The target was a bacterial glutaredoxin: MNDELKTKLDSLISQSQVMLFIKGTPEMPQCGFSARAMEMLIDAGIYFESFDILSDEDVRQGLKEYKSWPTYPQLYVKGELMGGVDIMQEMLEEGEFDELKEKLS

The starting binder was a nanobody: QVQLVESGGGLVQAGGSLRLSCGASGTVSGIDKMGWYRQASGKQRELVASIFRSGLSFYADSVKGRFTISRDNAKNTVYLQMNSLKPEDTAVYYCKANVDTYDGFYEYWGQGTQVTVSS

A model of the two together, with the target as the first chain:
């Protein structure tokens, strides 16, 4: 991975306190898993920004390698990878999104 | 397969402290989330504290300010420092680990360790 791509990935990851990498956009999700991830954040009242990995193949492939996470969606909190849709479902079931919202406000 | 080995439970007087440890062994490439759960007699199992690989941690309201979760990612070990223990903290404490991989989402549990807080 070249330094220019790594710098771009780091910038995207840190673009927001909660950053979601998804297939599509919040307005037009392109995958059921991406739609589910957004729904969990919206329903929890958590502000997030997103990046449509279908819009940039270098980002799509680069992020899988850089963070060793092979699927989308990917959730980042304060620049750190939390996981994908299964980890987010676990967070929902454990009430951890409610606590996360408090930590971010 | 991941195996979780717990230690540090026991009997303690109210106001006292205990430190629980849970080490993960087996075929482990990395654990995304580790946590402590507890189940008091006649009650549902509840989350006590959890910690992600990043170090981001979460606590049940009943233990905030008294318990501290931490982890050593290199050893795949999670710790729970329990201070200012109360009789209502009496329960079996279980270690849990979540591993999210390309071929599945896996959940592993320890056997549980008894913590008894006497008044």

The site combined a helical face of the target (including D86, I87, E90, M91, E94, E96, E99, L100 and K103), strand residues V77, E80, L81 and M82, and W69 on a loop. It mixed hydrophobic patches with many acidic side chains, and the nanobody met it through all three CDR loops and some framework.

All structures and binding effects here are computed, and would need experiments to confirm them. Numbering is sequential along each chain, following no antibody scheme. Each round made one or two swaps in the parent, the best binder up to that point.

## Round 1: S54G and L56V

In CDR2, S54 lay against target E80, and L56 against target V77, M82 and K103. With S54G and L56V, the binder was predicted to hold the target far more avidly, and became the parent.

G54 only grazed target E80 and L81, and V56 kept M82. Binder F52 gained target E96, and binder F58 gained target M91. Smaller residues may have let the loop settle closer, though neither swap could be credited alone.

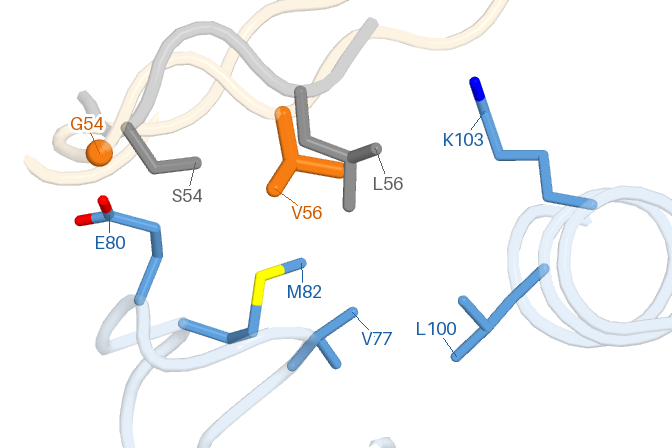
S54G and L56V near target V77, E80, M82 and K103, with old side chains gray, new ones orange and target residues blue. Each close-up shows one of several predicted models, with close polar atoms joined by dashes; a bond that most other predictions lack is treated as absent in the text.

## Round 2: S50R and F52L

In CDR2, S50 hydrogen-bonded to target E96, while F52 covered target M82, I87, M91 and E96. Together, S50R and F52L sharply lowered predicted affinity, and the parent stayed.

No reliable binding position emerged. Arginine might have been too long for serine's space despite the acid nearby, or leucine too small for the hydrophobic patch.

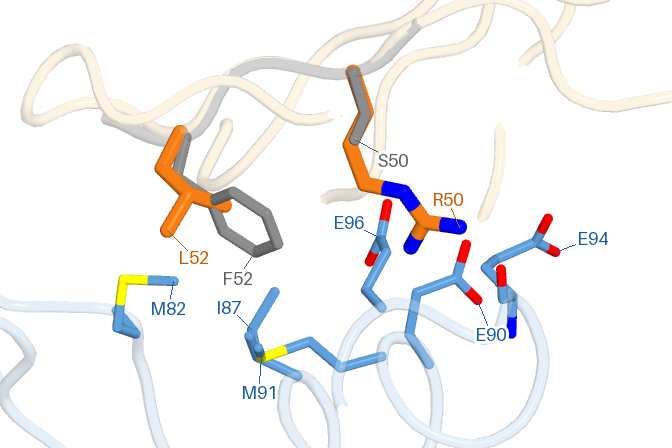
S50R and F52L overlaid on the parent's pose, near target M82, I87, M91 and E96.

## Round 3: F52I and R53H

F52I replaced the same ring, and R53H replaced its CDR2 neighbor, which rested on target W69. According to the prediction, the pair made the binder much worse at holding the target, so it was dropped.

The complex had no dependable arrangement. Losing the flat ring at 52 was again a suspect, but the histidine could also have been responsible.

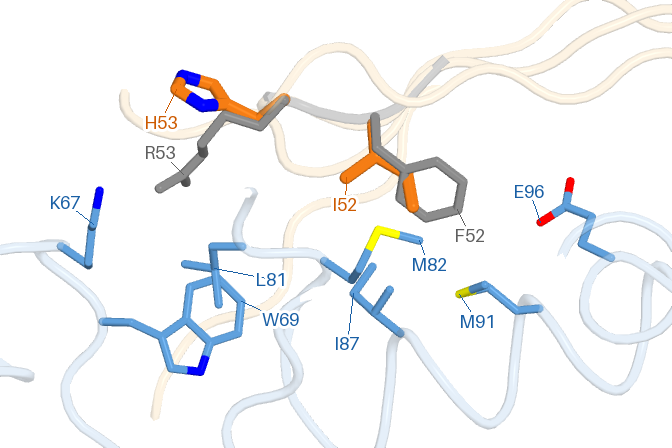
F52I and R53H near target W69, M82, I87 and M91.

## Round 4: F58H

F58 in CDR2 spanned target M82, M91, E96, E99, L100 and K103. Carrying F58H, the modelled complex appeared far less stable than the parent's, and the swap was discarded.

The binder could not be placed with confidence. Histidine keeps a ring but adds polar nitrogens, probably costly to bury against methionine and leucine.

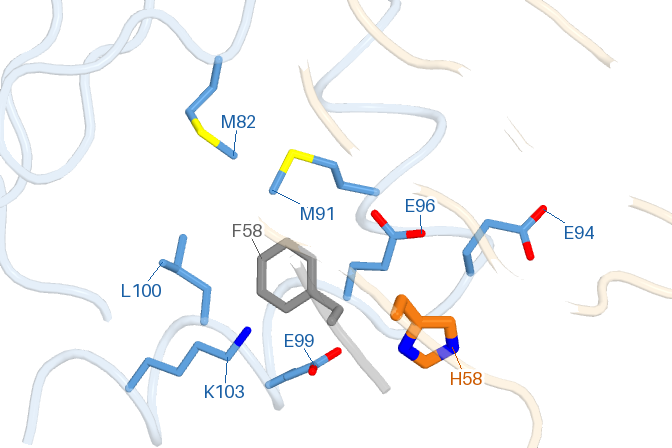
F58H near target M82, M91, E99, L100 and K103.

## Round 5: G54N

G54 sat at the fringe of target E80 and L81. The G54N variant's predicted affinity was lower than the parent's, so glycine stayed.

N54 leaned on target E80 and hydrogen-bonded to the backbone of target L81, so the added contacts did not explain the loss. Perhaps the loop needed a backbone shape that glycine adopts most easily.

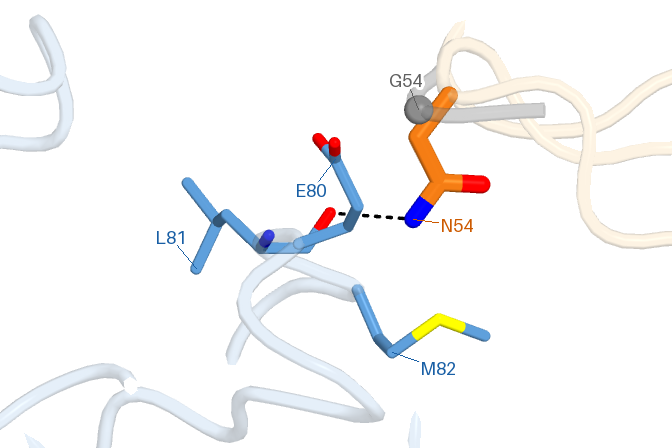
G54N beside target E80, L81 and M82.

## Round 6: K33D

K33 in CDR1 lay along target E90 and formed salt bridges with target E90 and E96. With K33D, the binder was computed to bind much more weakly than the parent, and was set aside.

Its placement became uncertain. Aspartate presumably turned attraction to the two glutamates into repulsion.

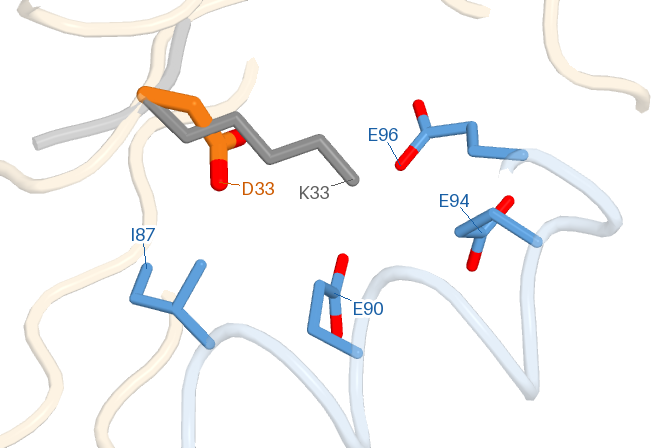
K33D overlaid on the parent's pose, near target E90, E94 and E96.

## Round 7: D100L

D100 in CDR3 touched target W69, with its negative charge close to target D86. With D100L, the binder was expected to grip the target more tightly, and the swap was kept.

The leucine still met target W69. It probably helped by removing the repulsion and giving the tryptophan a nonpolar partner. Elsewhere, binder V56 gained target E80, while binder D61 came near the like-charged target E102.

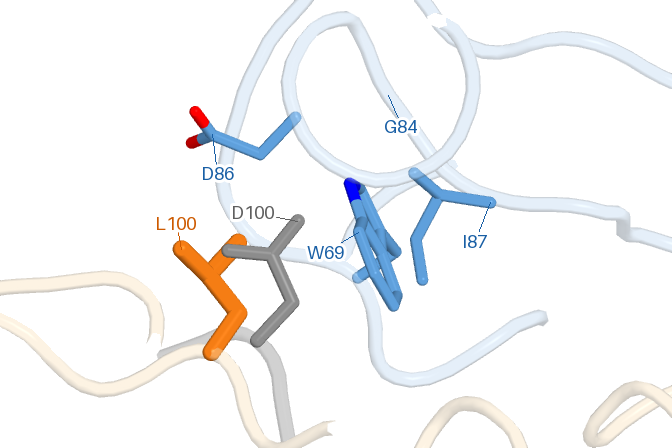
D100L near target W69, D86 and I87.

## Round 8: R53Y and K96D

R53 rested on target W69, and K96 in CDR3 formed salt bridges with target E90 and E94. The combined effect of R53Y and K96D was a steep fall in predicted affinity, leaving the parent in place.

No trustworthy complex resulted. Another lysine turned acidic beside glutamates was the likelier cause, although the tyrosine could not be cleared.

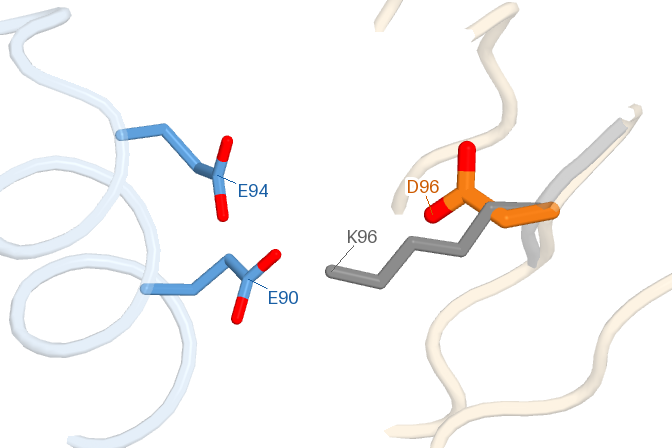
K96D overlaid on the parent's pose, near target E90 and E94.

## Round 9: F58L

F58 still reached target M82, M91, E96, E99, L100 and K103. By the prediction, F58L made the binder better at holding the target, and it was carried forward.

L58 gave up both methionines but kept the other four, and binder L100 gained target D86. Set beside F58H, this suggested that position 58 needed hydrophobic character more than a ring, and that leucine fitted more comfortably.

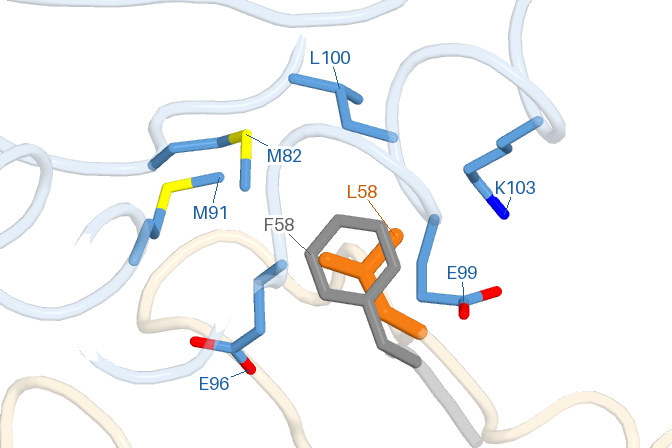
F58L near target M82, M91, E96, E99, L100 and K103.

## Round 10: F52L and F105H

F52 covered target M82, I87 and M91, and F105 in CDR3 lay across target D86, I87 and E90. With F52L and F105H, the computed complex looked much less stable than the parent's, and neither swap was kept.

The binding geometry was left unresolved. Both rings had bordered target I87, so either change could have weakened that hydrophobic cluster.

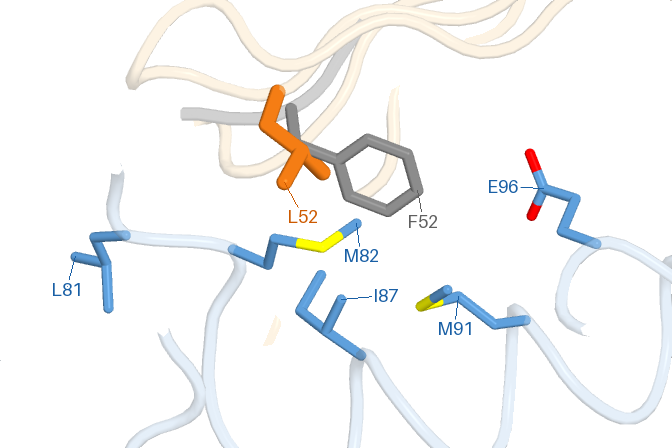
F52L overlaid on the parent's pose, near target M82, I87 and M91.

## Round 11: F105Y

F105Y added a hydroxyl to the ring lying on target D86, I87 and E90. The variant's affinity, as modelled, fell below the parent's, so phenylalanine remained.

Y105 kept target D86 and I87 but lost E90. Binder N98 also lost target E90, and binder L100 lost target D86, although K33 gained target I87. The hydroxyl may have nudged CDR3 out of its fit.

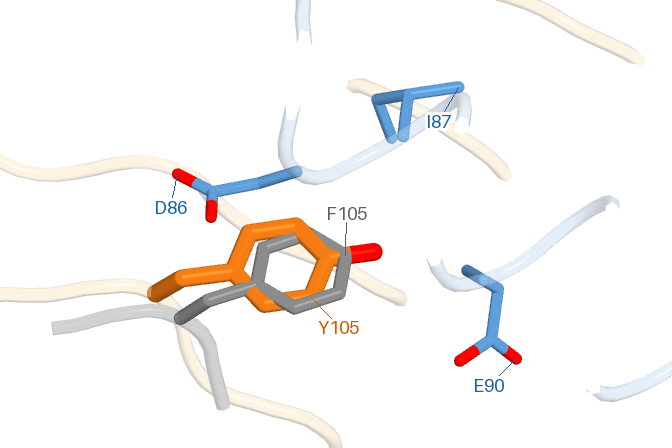
F105Y near target D86, I87 and E90.

## Round 12: R53T

R53 lay on target W69 and hydrogen-bonded to the backbone of target S68. The R53T binder was predicted to bind about as strongly as the parent, which was retained.

T53 traded the hydrogen bond for contact with target L81 while keeping W69, and binder K33 gained target I87. Arginine's charge and reach were apparently dispensable here.

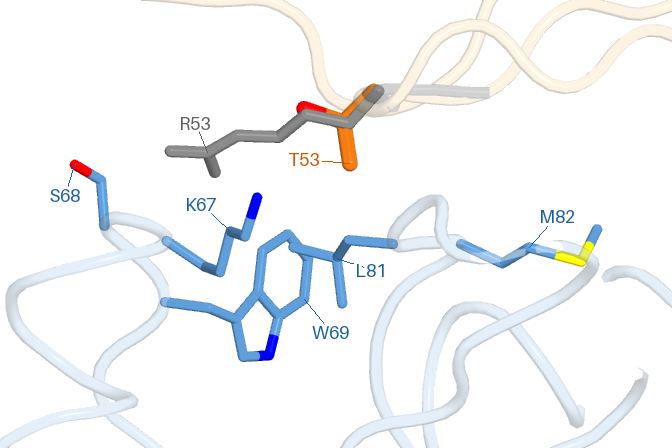
R53T near target S68, W69 and L81.

## Round 13: V56L and L58F

V56 touched target E80, M82 and K103, and L58 touched target E96, E99, L100 and K103. With V56L and L58F, both starting residues, the binder was expected to bind far less avidly, and the parent stood.

L56 met target V77 and M82, and F58 regained M82. Binder Y59 recovered a backbone hydrogen bond to target E99, but G54 lost a backbone-to-backbone bond with target L81. The bulkier pair may have pried CDR2 off the target's strand.

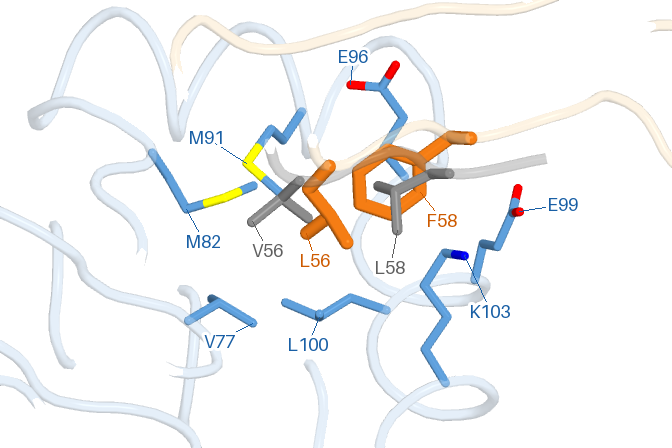
V56L and L58F near target V77, M82, L100 and K103.

## Round 14: Y59F

Y59 in CDR2 only brushed target E99. Y59F left predicted affinity essentially unchanged, and was not adopted.

F59 made the same glancing contact, so the hydroxyl seemingly contributed little.

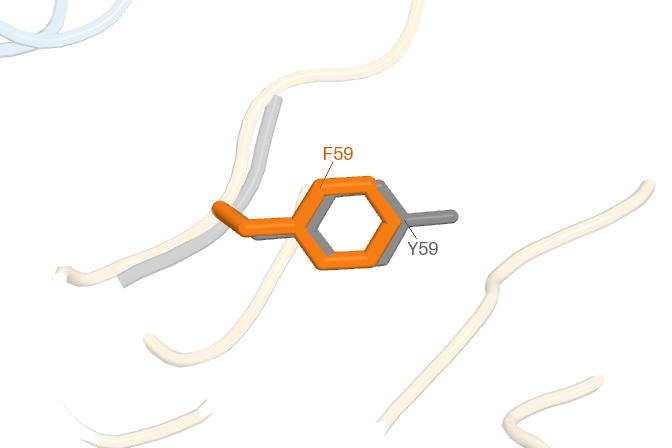
Y59F, with no target residue close enough to be drawn.

## Round 15: D32A and R53I

D32 in CDR1 and R53 both touched target W69, and R53 also bonded to the backbone of target S68. According to the prediction, D32A with R53I improved the binder's hold, giving a new parent.

A32 met target W69 and I87, I53 met W69 and L81, and binder K33 gained I87. Replacing two charges with nonpolar groups plausibly suited the tryptophan's surroundings. Threonine had made the same contacts at 53 without a gain, so those alone did not explain it, and the credit stayed with the pair.

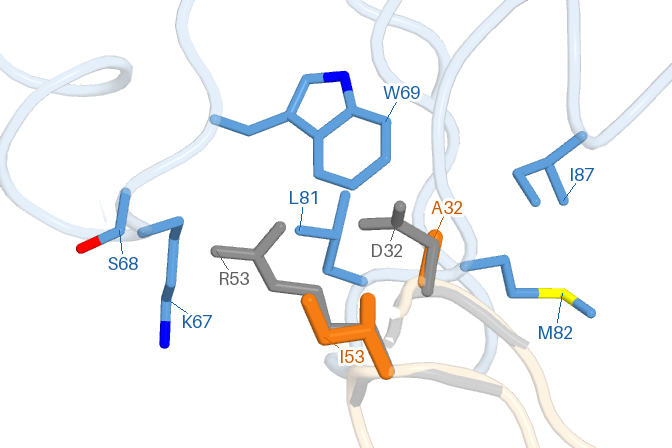
D32A and R53I near target S68, W69, L81 and I87.

## Round 16: K33V

K33 now touched target I87 and E90, with salt bridges to E90 and E96. Carrying K33V, the predicted complex was less stable than the parent's, so lysine stayed.

V33 kept only target I87. The loss was milder than with aspartate, consistent with valine forfeiting the attraction without adding repulsion.

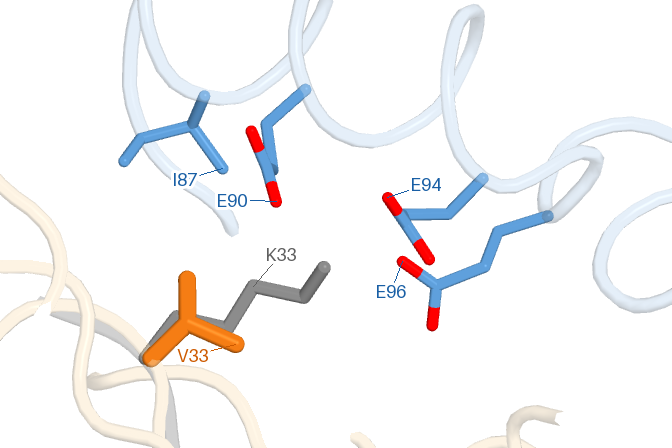
K33V near target I87, E90 and E96.

## Round 17: F52Y and F105W

F52 covered target M82, I87 and M91, while F105 covered target D86, I87 and E90. The variant with F52Y and F105W had lower computed affinity than the parent, and was dropped.

Y52 kept its contacts and added a hydrogen bond to target E96, while W105 lost target E90. That echoed F105Y, hinting that larger rings fitted poorly at 105, though the tyrosine's share was unknown.

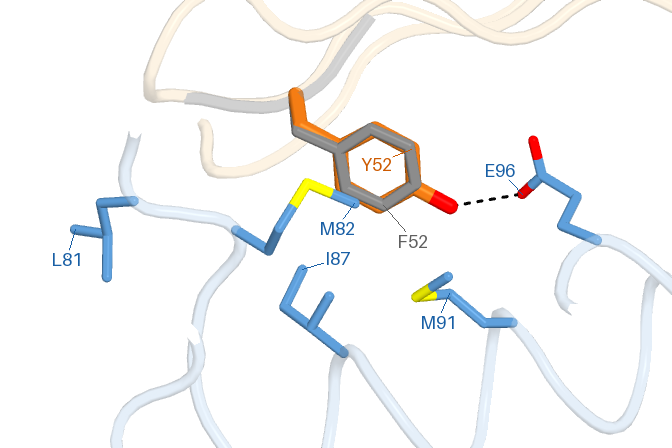
F52Y near target M82, I87, M91 and E96.

## Round 18: V28T and N98S

V28 in CDR1 had no consistent contact with the target, and N98 in CDR3 lay against target E90. With V28T and N98S, modelled binding was about as strong as the parent's, and the parent was kept.

T28 stayed clear of the target, and S98 hydrogen-bonded to target E90. Binder K33 lost its packing against E90, and L58 its contact with target E96, perhaps offsetting the new bond.

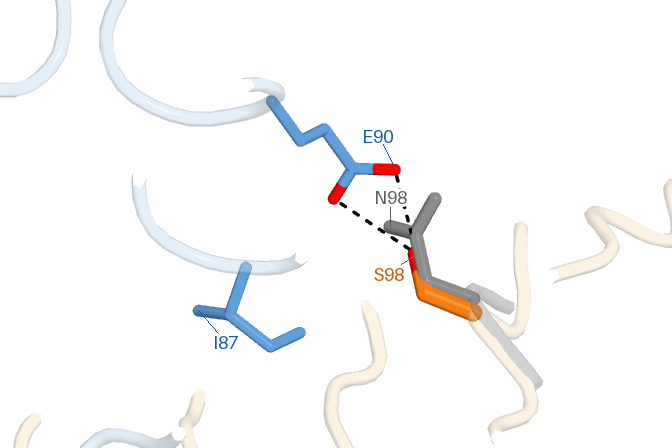
N98S near target I87 and E90.

## What this target wanted

The best design came from round 15 and carried D32A, R53I, S54G, L56V, F58L and D100L. It had a confidently modelled interface and was predicted to bind far better than the start.

Its sequence was: QVQLVESGGGLVQAGGSLRLSCGASGTVSGIAKMGWYRQASGKQRELVASIFIGGVSLYADSVKGRFTISRDNAKNTVYLQMNSLKPEDTAVYYCKANVLTYDGFYEYWGQGTQVTVSS

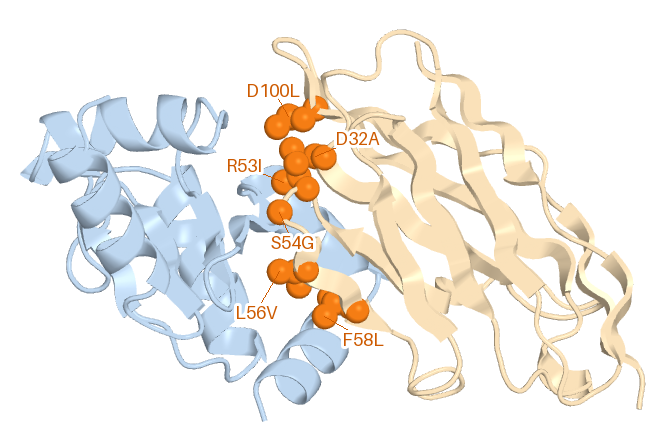
The whole final complex, with the target pale blue, the binder pale orange and side chains that differ from the start as orange spheres.

The predictions favored positive charge facing the target's glutamates: binder K33 against E90 and E96, and probably K96 against E90 and E94, though K96 was never changed alone. Binder Y37 and S50 added hydrogen bonds to target E94 and E96.

They also favored phenylalanines at binder 52 and 105, flanking target I87. Every variant altering either fared worse, although 52 was only changed alongside another position. Around target W69, nonpolar residues did best: binder L100, and A32 with I53. The rest of CDR2 did best compact, with G54 bonded to the backbone of target L81, V56 on target M82 and L58 against target L100. Binder positions 28, 59 and 98 seemed tolerant of the conservative swaps tried.

The predictions argued against acidic binder residues at 33, 100 and probably 96, a polar ring at 58, and extra bulk at 54, 105 or the 56 and 58 pair. A new hydrogen bond was not enough in itself, since those from N54, Y52 and S98 all came without a predicted gain.